# Substitutions in an antibody Fv against a Streptomyces secreted protein

The starting design is an antibody Fv modelled against a secreted protein from Streptomyces, or possibly one domain of it. Nothing here comes from an assay: all structures and effects on binding are computed predictions.

Target sequence: MKKTVIAALGLALATGSLITAPTASAAQLGAASVDCDTWKSSGAPYTGYAKCTGMLPHPLEAAKVKVTCIDPRGNKWEIYGKAVGNGKTSSAKCSDNPNVGIYKVGVERVRL

Starting design: VH: EVTLKESGPALVKPTQTLTLTCTFSGFSLSTDPTAVGWIRQPPGKALEWLANITFLDVKRYNPSLKNRLTISKDTSKNQVVLTMTNMDPVDTATYYCARIGKDGRMVWGQGTMVTVSS VL: DIQMTQSPSSLSASVGDRVTITCLASEDIDDYLAWYQQKPGKAPKLLIYAADKLESGVPSRFSGSGSGTDYTLTISSLQPEDFATYYCQQSQSPSFTFGGGTKVEIK

Binder residues carry H: for the heavy chain or L: for the light chain, and unprefixed residues belong to the target. Numbering is sequential along each chain and follows no antibody scheme.

The Fv sits mainly on target loops. H:Phe55 lies against Leu29, Leu56 and Leu60, H:Ile100 meets Pro59, and H:Asp103 forms a backbone-to-backbone hydrogen bond with His58. H:Arg60 bonds to the Arg111 backbone. On the light chain, L:Glu27 and L:Asp30 form salt bridges with Lys82 and Lys88, respectively, while L:Tyr32 rests among His58, Val84 and Lys88.

## Round 1: H:Asn52Arg, H:Phe55Trp, L:Tyr32Phe

Under H:Asn52Arg, H:Phe55Trp and L:Tyr32Phe, the interface is predicted to become far weaker, so the starting design remains the incumbent. The variant cannot be placed reliably, leaving its contacts unknown. Phenylalanine lacks the tyrosine hydroxyl that can bond to the Gly85 backbone, tryptophan may crowd the target's leucines, and arginine adds charge near Leu112. Any of these could contribute.

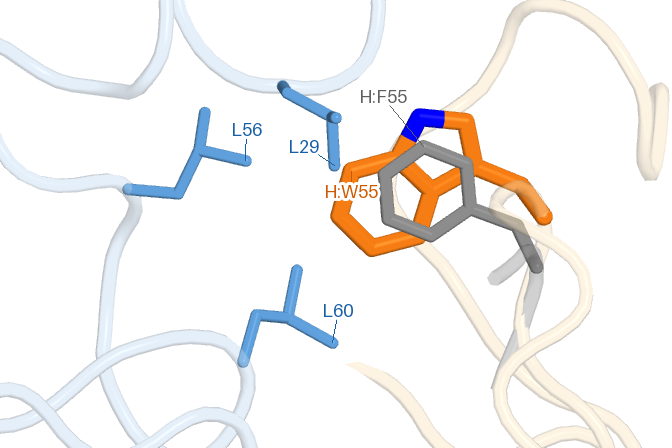
H:Phe55Trp is shown beside target Leu29, Leu56 and Leu60, with the old side chain gray, the new one orange and target residues blue. Only one of the repeated predictions is pictured each time, with dashes for its possible hydrogen bonds; a bond that most other predictions lack is treated as absent in the text.

## Round 2: H:Phe55Leu, L:Asp30Gln

The mutant carrying H:Phe55Leu and L:Asp30Gln is predicted to be affinity-enhancing and becomes the incumbent. H:Leu55 keeps only the Leu60 contact, but H:Pro33 now reaches Pro57 and H:Leu56 reaches target Leu56. L:Gln30 trades the bonds to Lys88 for contact with Lys82 and a hydrogen bond to the Ala83 backbone, and L:Tyr32 also leaves Lys88. The smaller hydrophobe may let its neighbours settle closer, although neither substitution is tested alone.

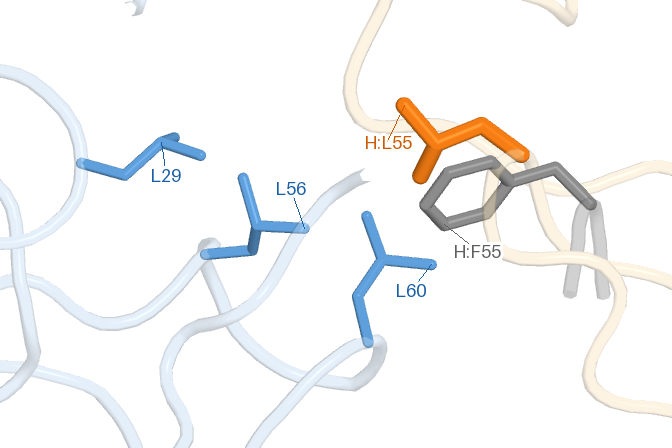
H:Phe55Leu is shown with target Leu29, Leu56 and Leu60.

## Round 3: H:Pro33Phe, H:Thr34Tyr

When H:Pro33Phe and H:Thr34Tyr are applied, contact with the target is expected to weaken greatly, and the incumbent stands. H:Pro33 rests on Pro57 and H:Thr34 grazes Leu60, whereas the variant has no dependable binding arrangement. Two aromatic rings may be more than this space can hold.

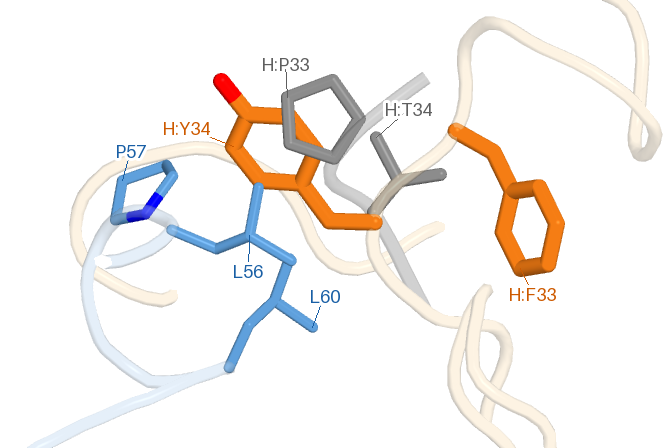
H:Pro33Phe and H:Thr34Tyr are overlaid on the earlier pose, with target Leu56, Pro57 and Leu60.

## Round 4: H:Leu56Arg, H:Lys102Gln, L:Ser91Thr

The binder receives H:Leu56Arg, H:Lys102Gln and L:Ser91Thr. The predicted outcome for binding is a decline, and none is kept. H:Arg56 leaves Arg111 but gains a salt bridge with Glu61 and a bond to the Gly54 backbone, while H:Gln102 stays on Pro57. The bond to His58 passes from L:91 to L:Gln92, and the Lys82 salt bridge from L:Glu27 to L:Asp28. H:Thr54 loses Leu60 and L:Tyr32 loses its Gly85 bond, which may outweigh the gains.

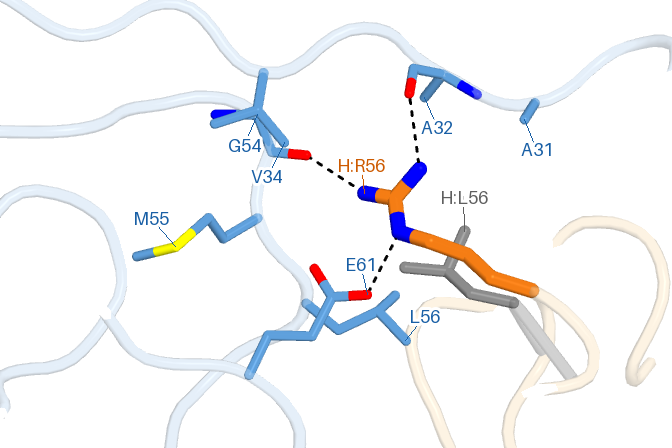
H:Leu56Arg is shown near target Gly54, Leu56 and Glu61, with the old binder overlaid on the new pose.

## Round 5: H:Ala35Ile, H:Thr54Val, L:Glu27Trp

Under H:Ala35Ile, H:Thr54Val and L:Glu27Trp, the modelled interface becomes much weaker, and the set is dropped. No trustworthy complex emerges. Tryptophan cannot reproduce the L:Glu27 salt bridge with Lys82, and the other substitutions add bulk and remove a hydroxyl beside Leu60. Their separate effects are unresolved.

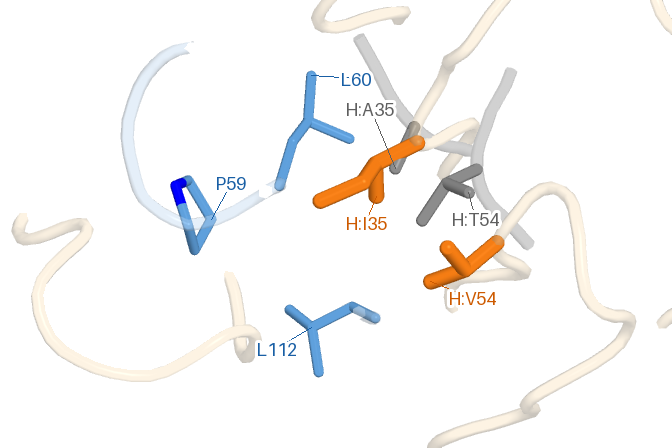
H:Ala35Ile and H:Thr54Val are shown with target Pro59, Leu60 and Leu112.

## Round 6: H:Thr34Asn, H:Ala35Pro

The mutant with H:Thr34Asn and H:Ala35Pro is predicted to be strongly affinity-reducing and is discarded. Both original residues only brush Leu60, and the variant's placement is uncertain, so contacts do not explain the loss. Proline may distort the backbone supporting this heavy-chain loop.

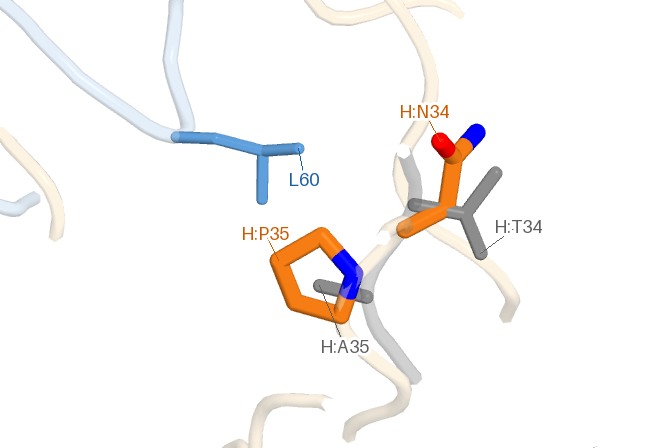
H:Thr34Asn and H:Ala35Pro are overlaid on the earlier pose beside target Leu60.

## Round 7: H:Gly101Glu, H:Lys102His, L:Gln92Trp

When H:Gly101Glu, H:Lys102His and L:Gln92Trp are applied, binding is expected to weaken sharply, leaving the incumbent in place. In the incumbent, H:Gly101 lies near His58 and Pro59, H:Lys102 meets Pro57, and L:Gln92 bonds to the Ala83 backbone. The variant finds no convincing fit, perhaps because glutamate and tryptophan crowd two target loops at once.

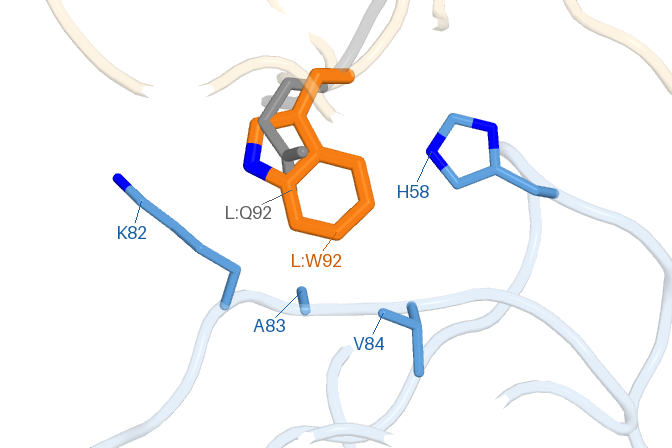
L:Gln92Trp is overlaid on the earlier pose, with target His58, Lys82, Ala83 and Val84.

## Round 8: H:Arg60Phe, L:Phe96Met

The changes are H:Arg60Phe and L:Phe96Met. The computed outcome for binding is a large decline, and neither is retained. The new geometry is uncertain, but a phenylalanine side chain cannot donate arginine's hydrogen bond to the Arg111 backbone. L:Phe96 only skims Pro59 and Leu112, though its ring may help support the binder's own loops.

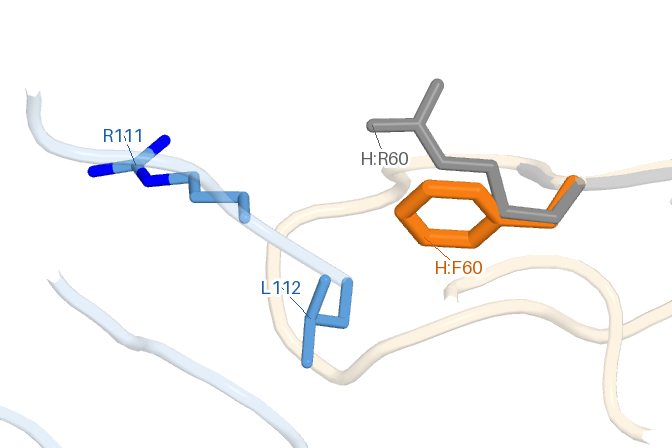
H:Arg60Phe is overlaid on the earlier pose beside target Arg111 and Leu112.

## Round 9: H:Thr54Glu, H:Arg60Met, H:Gly104Phe

Under H:Thr54Glu, H:Arg60Met and H:Gly104Phe, the interface is predicted to become far weaker, and the incumbent holds. H:Phe104 gains packing against Pro59, and H:Met60 meets Leu112 but loses the Arg111 hydrogen bond. H:Leu56 also leaves Arg111, and L:Pro94 leaves Leu112. H:Glu54 still touches Leu60, placing a charge against a nonpolar side chain, which may add to the cost.

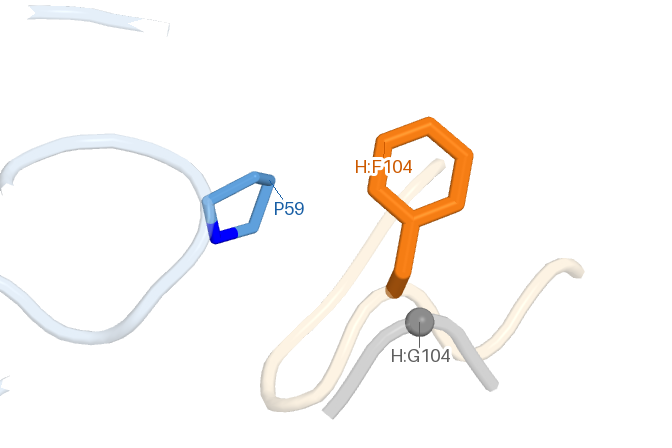
H:Gly104Phe is shown beside target Pro59.

## Round 10: H:Lys102Asp, H:Asp103Tyr, L:Ser93Asp

The mutant combining H:Lys102Asp, H:Asp103Tyr and L:Ser93Asp is predicted to be affinity-enhancing and becomes the incumbent. Local contacts do not explain this: H:Asp102 loosens from Pro57, H:Tyr103 keeps the same backbone bond with His58, and L:93 has no persistent contact before or after. Elsewhere, the L:Asp28 backbone bonds to Lys82, and L:Gln30 exchanges its Ala83 bond for Val84 packing and a backbone bond to Lys88. The benefit may therefore be indirect.

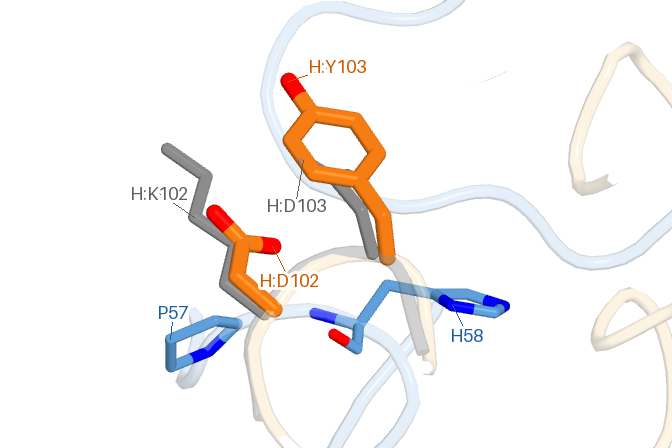
H:Lys102Asp and H:Asp103Tyr are shown near target Pro57 and His58, with the old binder overlaid on the new pose.

## Round 11: H:Pro33Ala, H:Arg60Lys, L:Ser95Pro

When H:Pro33Ala, H:Arg60Lys and L:Ser95Pro are applied, contact with the target is expected to strengthen, and all three are carried forward. H:Ala33 preserves the Pro57 contact, and H:Lys60 preserves both the Arg111 bond and Leu112 packing. Like the serine it replaces, L:Pro95 has no lasting target contact, but the L:Ser91 backbone now bonds to His58 and L:Phe96 settles against Leu112. Proline may steady this loop, although its contribution is not isolated.

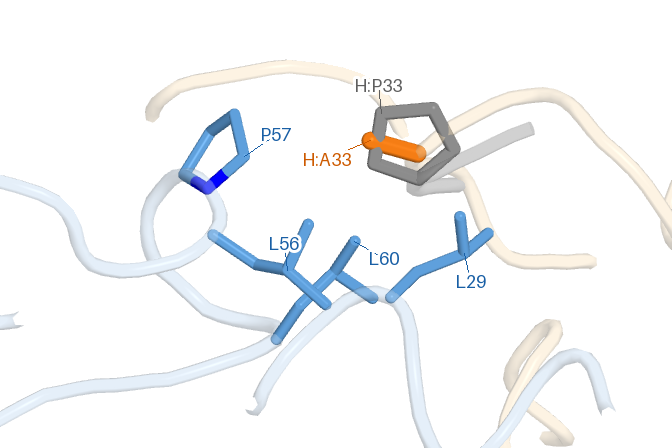
H:Pro33Ala is shown with target Leu29, Leu56, Pro57 and Leu60.

## Round 12: H:Leu56Asp, L:Ser91Gln, L:Gln92Tyr

The binder receives H:Leu56Asp, L:Ser91Gln and L:Gln92Tyr. The predicted outcome is a steep decline in binding, and the set is rejected. No reliable complex is available for comparison. Aspartate is probably a poor replacement for leucine's packing against target Ala27, Leu56 and Arg111, and the larger light-chain residues may disrupt the bonds to His58 and Ala83.

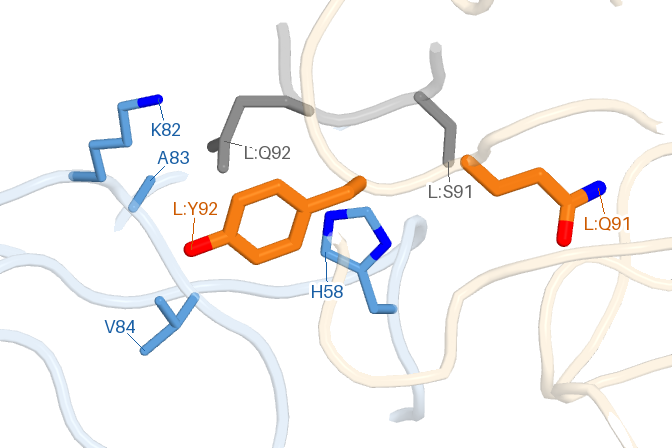
L:Ser91Gln and L:Gln92Tyr are shown with target His58, Lys82, Ala83 and Val84.

## Round 13: H:Leu55Asn, H:Tyr103Arg, H:Gly104Gln

Under H:Leu55Asn, H:Tyr103Arg and H:Gly104Gln, the modelled interface becomes weaker, so the incumbent stays. H:Asn55 only grazes Leu29 and Leu60, where leucine sits snugly, while H:Ala33 loses Pro57 and H:Leu56 loses target Leu56. H:Arg103 keeps the His58 backbone bond, and H:104 remains marginal. Lost hydrophobic packing is a plausible cause.

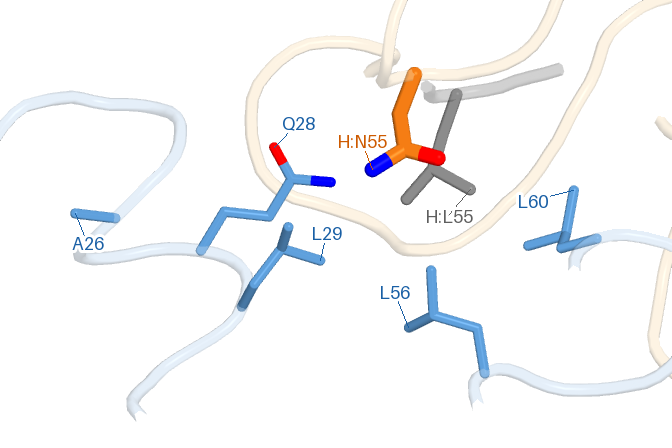
H:Leu55Asn is shown with target Ala26, Gln28, Leu29, Leu56 and Leu60.

## Round 14: H:Leu55Met, L:Tyr32Ser, L:Gln92His

The mutant bearing H:Leu55Met, L:Tyr32Ser and L:Gln92His is computed to be strongly affinity-reducing and is not kept. Its position on the target is unresolved. Serine is probably too short to replace a tyrosine that spans His58, Val84 and Lys88 and bonds to Gly85. The other substitutions may also disturb the leucine packing and the Ala83 bond.

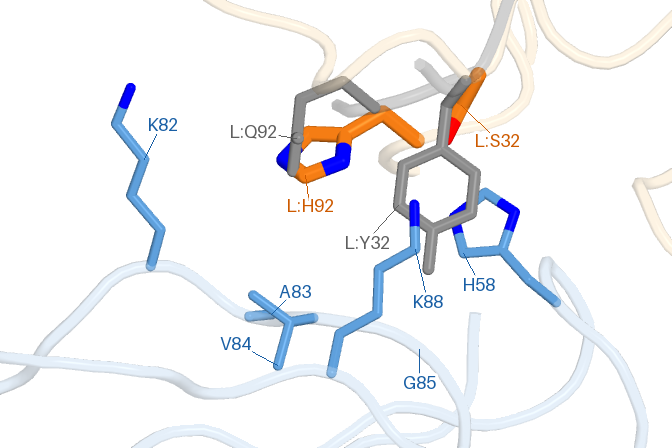
L:Tyr32Ser and L:Gln92His are shown with target His58, Lys82, Ala83, Val84, Gly85 and Lys88.

## Round 15: H:Tyr103Glu, L:Gln30Asp, L:Pro94Ser

When H:Tyr103Glu, L:Gln30Asp and L:Pro94Ser are applied, binding is expected to weaken greatly, and the incumbent is unchanged. H:Glu103 retains the His58 bond. L:Asp30 and L:Asp28 form salt bridges with Lys82, but L:Glu27 loses its own, and L:30 gives up Val84 and Lys88. L:Ser94 largely releases Leu112. The acids may compete for one lysine while useful packing is lost.

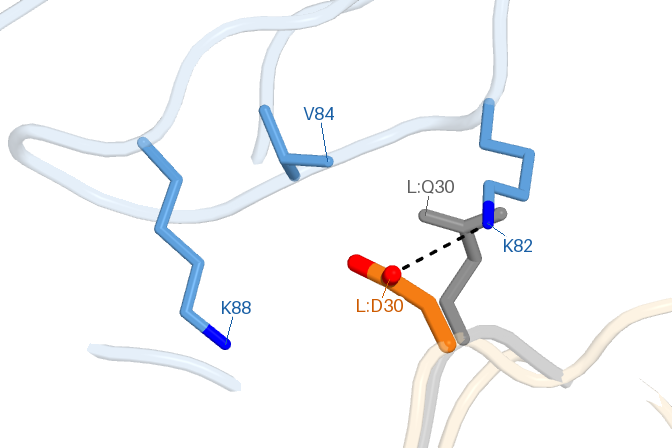
L:Gln30Asp is shown near target Lys82, Val84 and Lys88, with the old binder overlaid on the new pose.

## Round 16: H:Ile100Trp, L:Asp28Arg, L:Asp31Ile

The changes are H:Ile100Trp, L:Asp28Arg and L:Asp31Ile. The predicted outcome for binding is a large decline, and none is adopted. H:Trp100 loses Pro59, L:Arg28 loses the backbone bond to Lys82, and L:31 remains at the fringe of Lys88. L:Gln30 releases Val84 and Lys88, and L:Tyr32 also leaves Lys88. Removing two acids and adding a positive charge probably suits these lysines poorly, and tryptophan may not fit at Pro59.

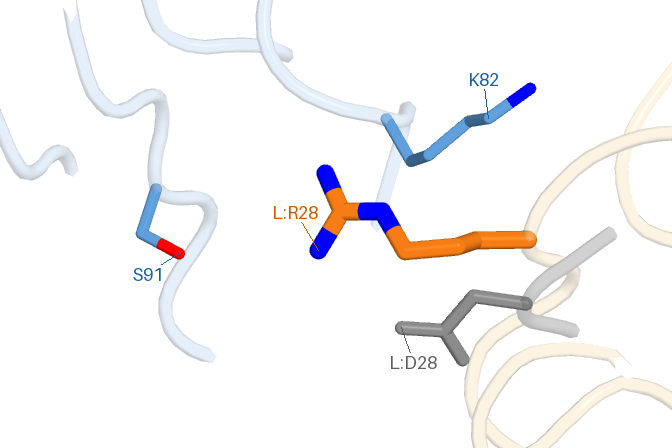
L:Asp28Arg is shown with target Lys82 and target Ser91.

## The final design and what the target favors

The best design is the incumbent from round 11, predicted to bind far better than the start. It carries H:Pro33Ala, H:Phe55Leu, H:Arg60Lys, H:Lys102Asp, H:Asp103Tyr, L:Asp30Gln, L:Ser93Asp and L:Ser95Pro.

Final design: VH: EVTLKESGPALVKPTQTLTLTCTFSGFSLSTDATAVGWIRQPPGKALEWLANITLLDVKKYNPSLKNRLTISKDTSKNQVVLTMTNMDPVDTATYYCARIGDYGRMVWGQGTMVTVSS VL: DIQMTQSPSSLSASVGDRVTITCLASEDIQDYLAWYQQKPGKAPKLLIYAADKLESGVPSRFSGSGSGTDYTLTISSLQPEDFATYYCQQSQDPPFTFGGGTKVEIK

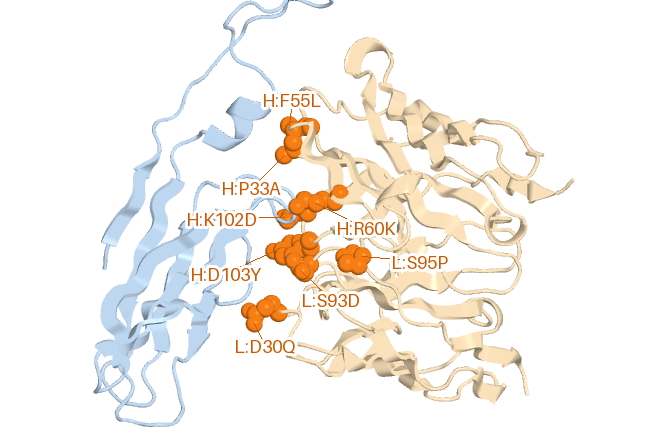
The final complex is shown with the target pale blue, the binder pale orange and the side chains that differ from the start as orange spheres.

Because substitutions always come in groups, preferences at single positions are inferences. On the heavy chain, the predictions favor moderate hydrophobes: leucines at H:55 and H:56 against the target's leucine patch, and isoleucine at H:100 against Pro59. They also favor a small residue at H:33, threonine at H:54 and a hydrogen-bond donor such as lysine at H:60 for the Arg111 backbone. H:103 bonds to His58 through its backbone with every side chain tried.

On the light chain, the predictions favor L:Tyr32, glutamines at L:30 and L:92 along the Lys82 to Lys88 loop, and acids at L:27 and L:28 near Lys82. L:Ser91 holds His58, while L:Pro94 and L:Phe96 cover Leu112. The predictions disfavor added bulk at H:33 to H:35, rings at L:92, polar replacements for the heavy-chain leucines, and new salt bridges gained at the expense of existing packing and backbone hydrogen bonds.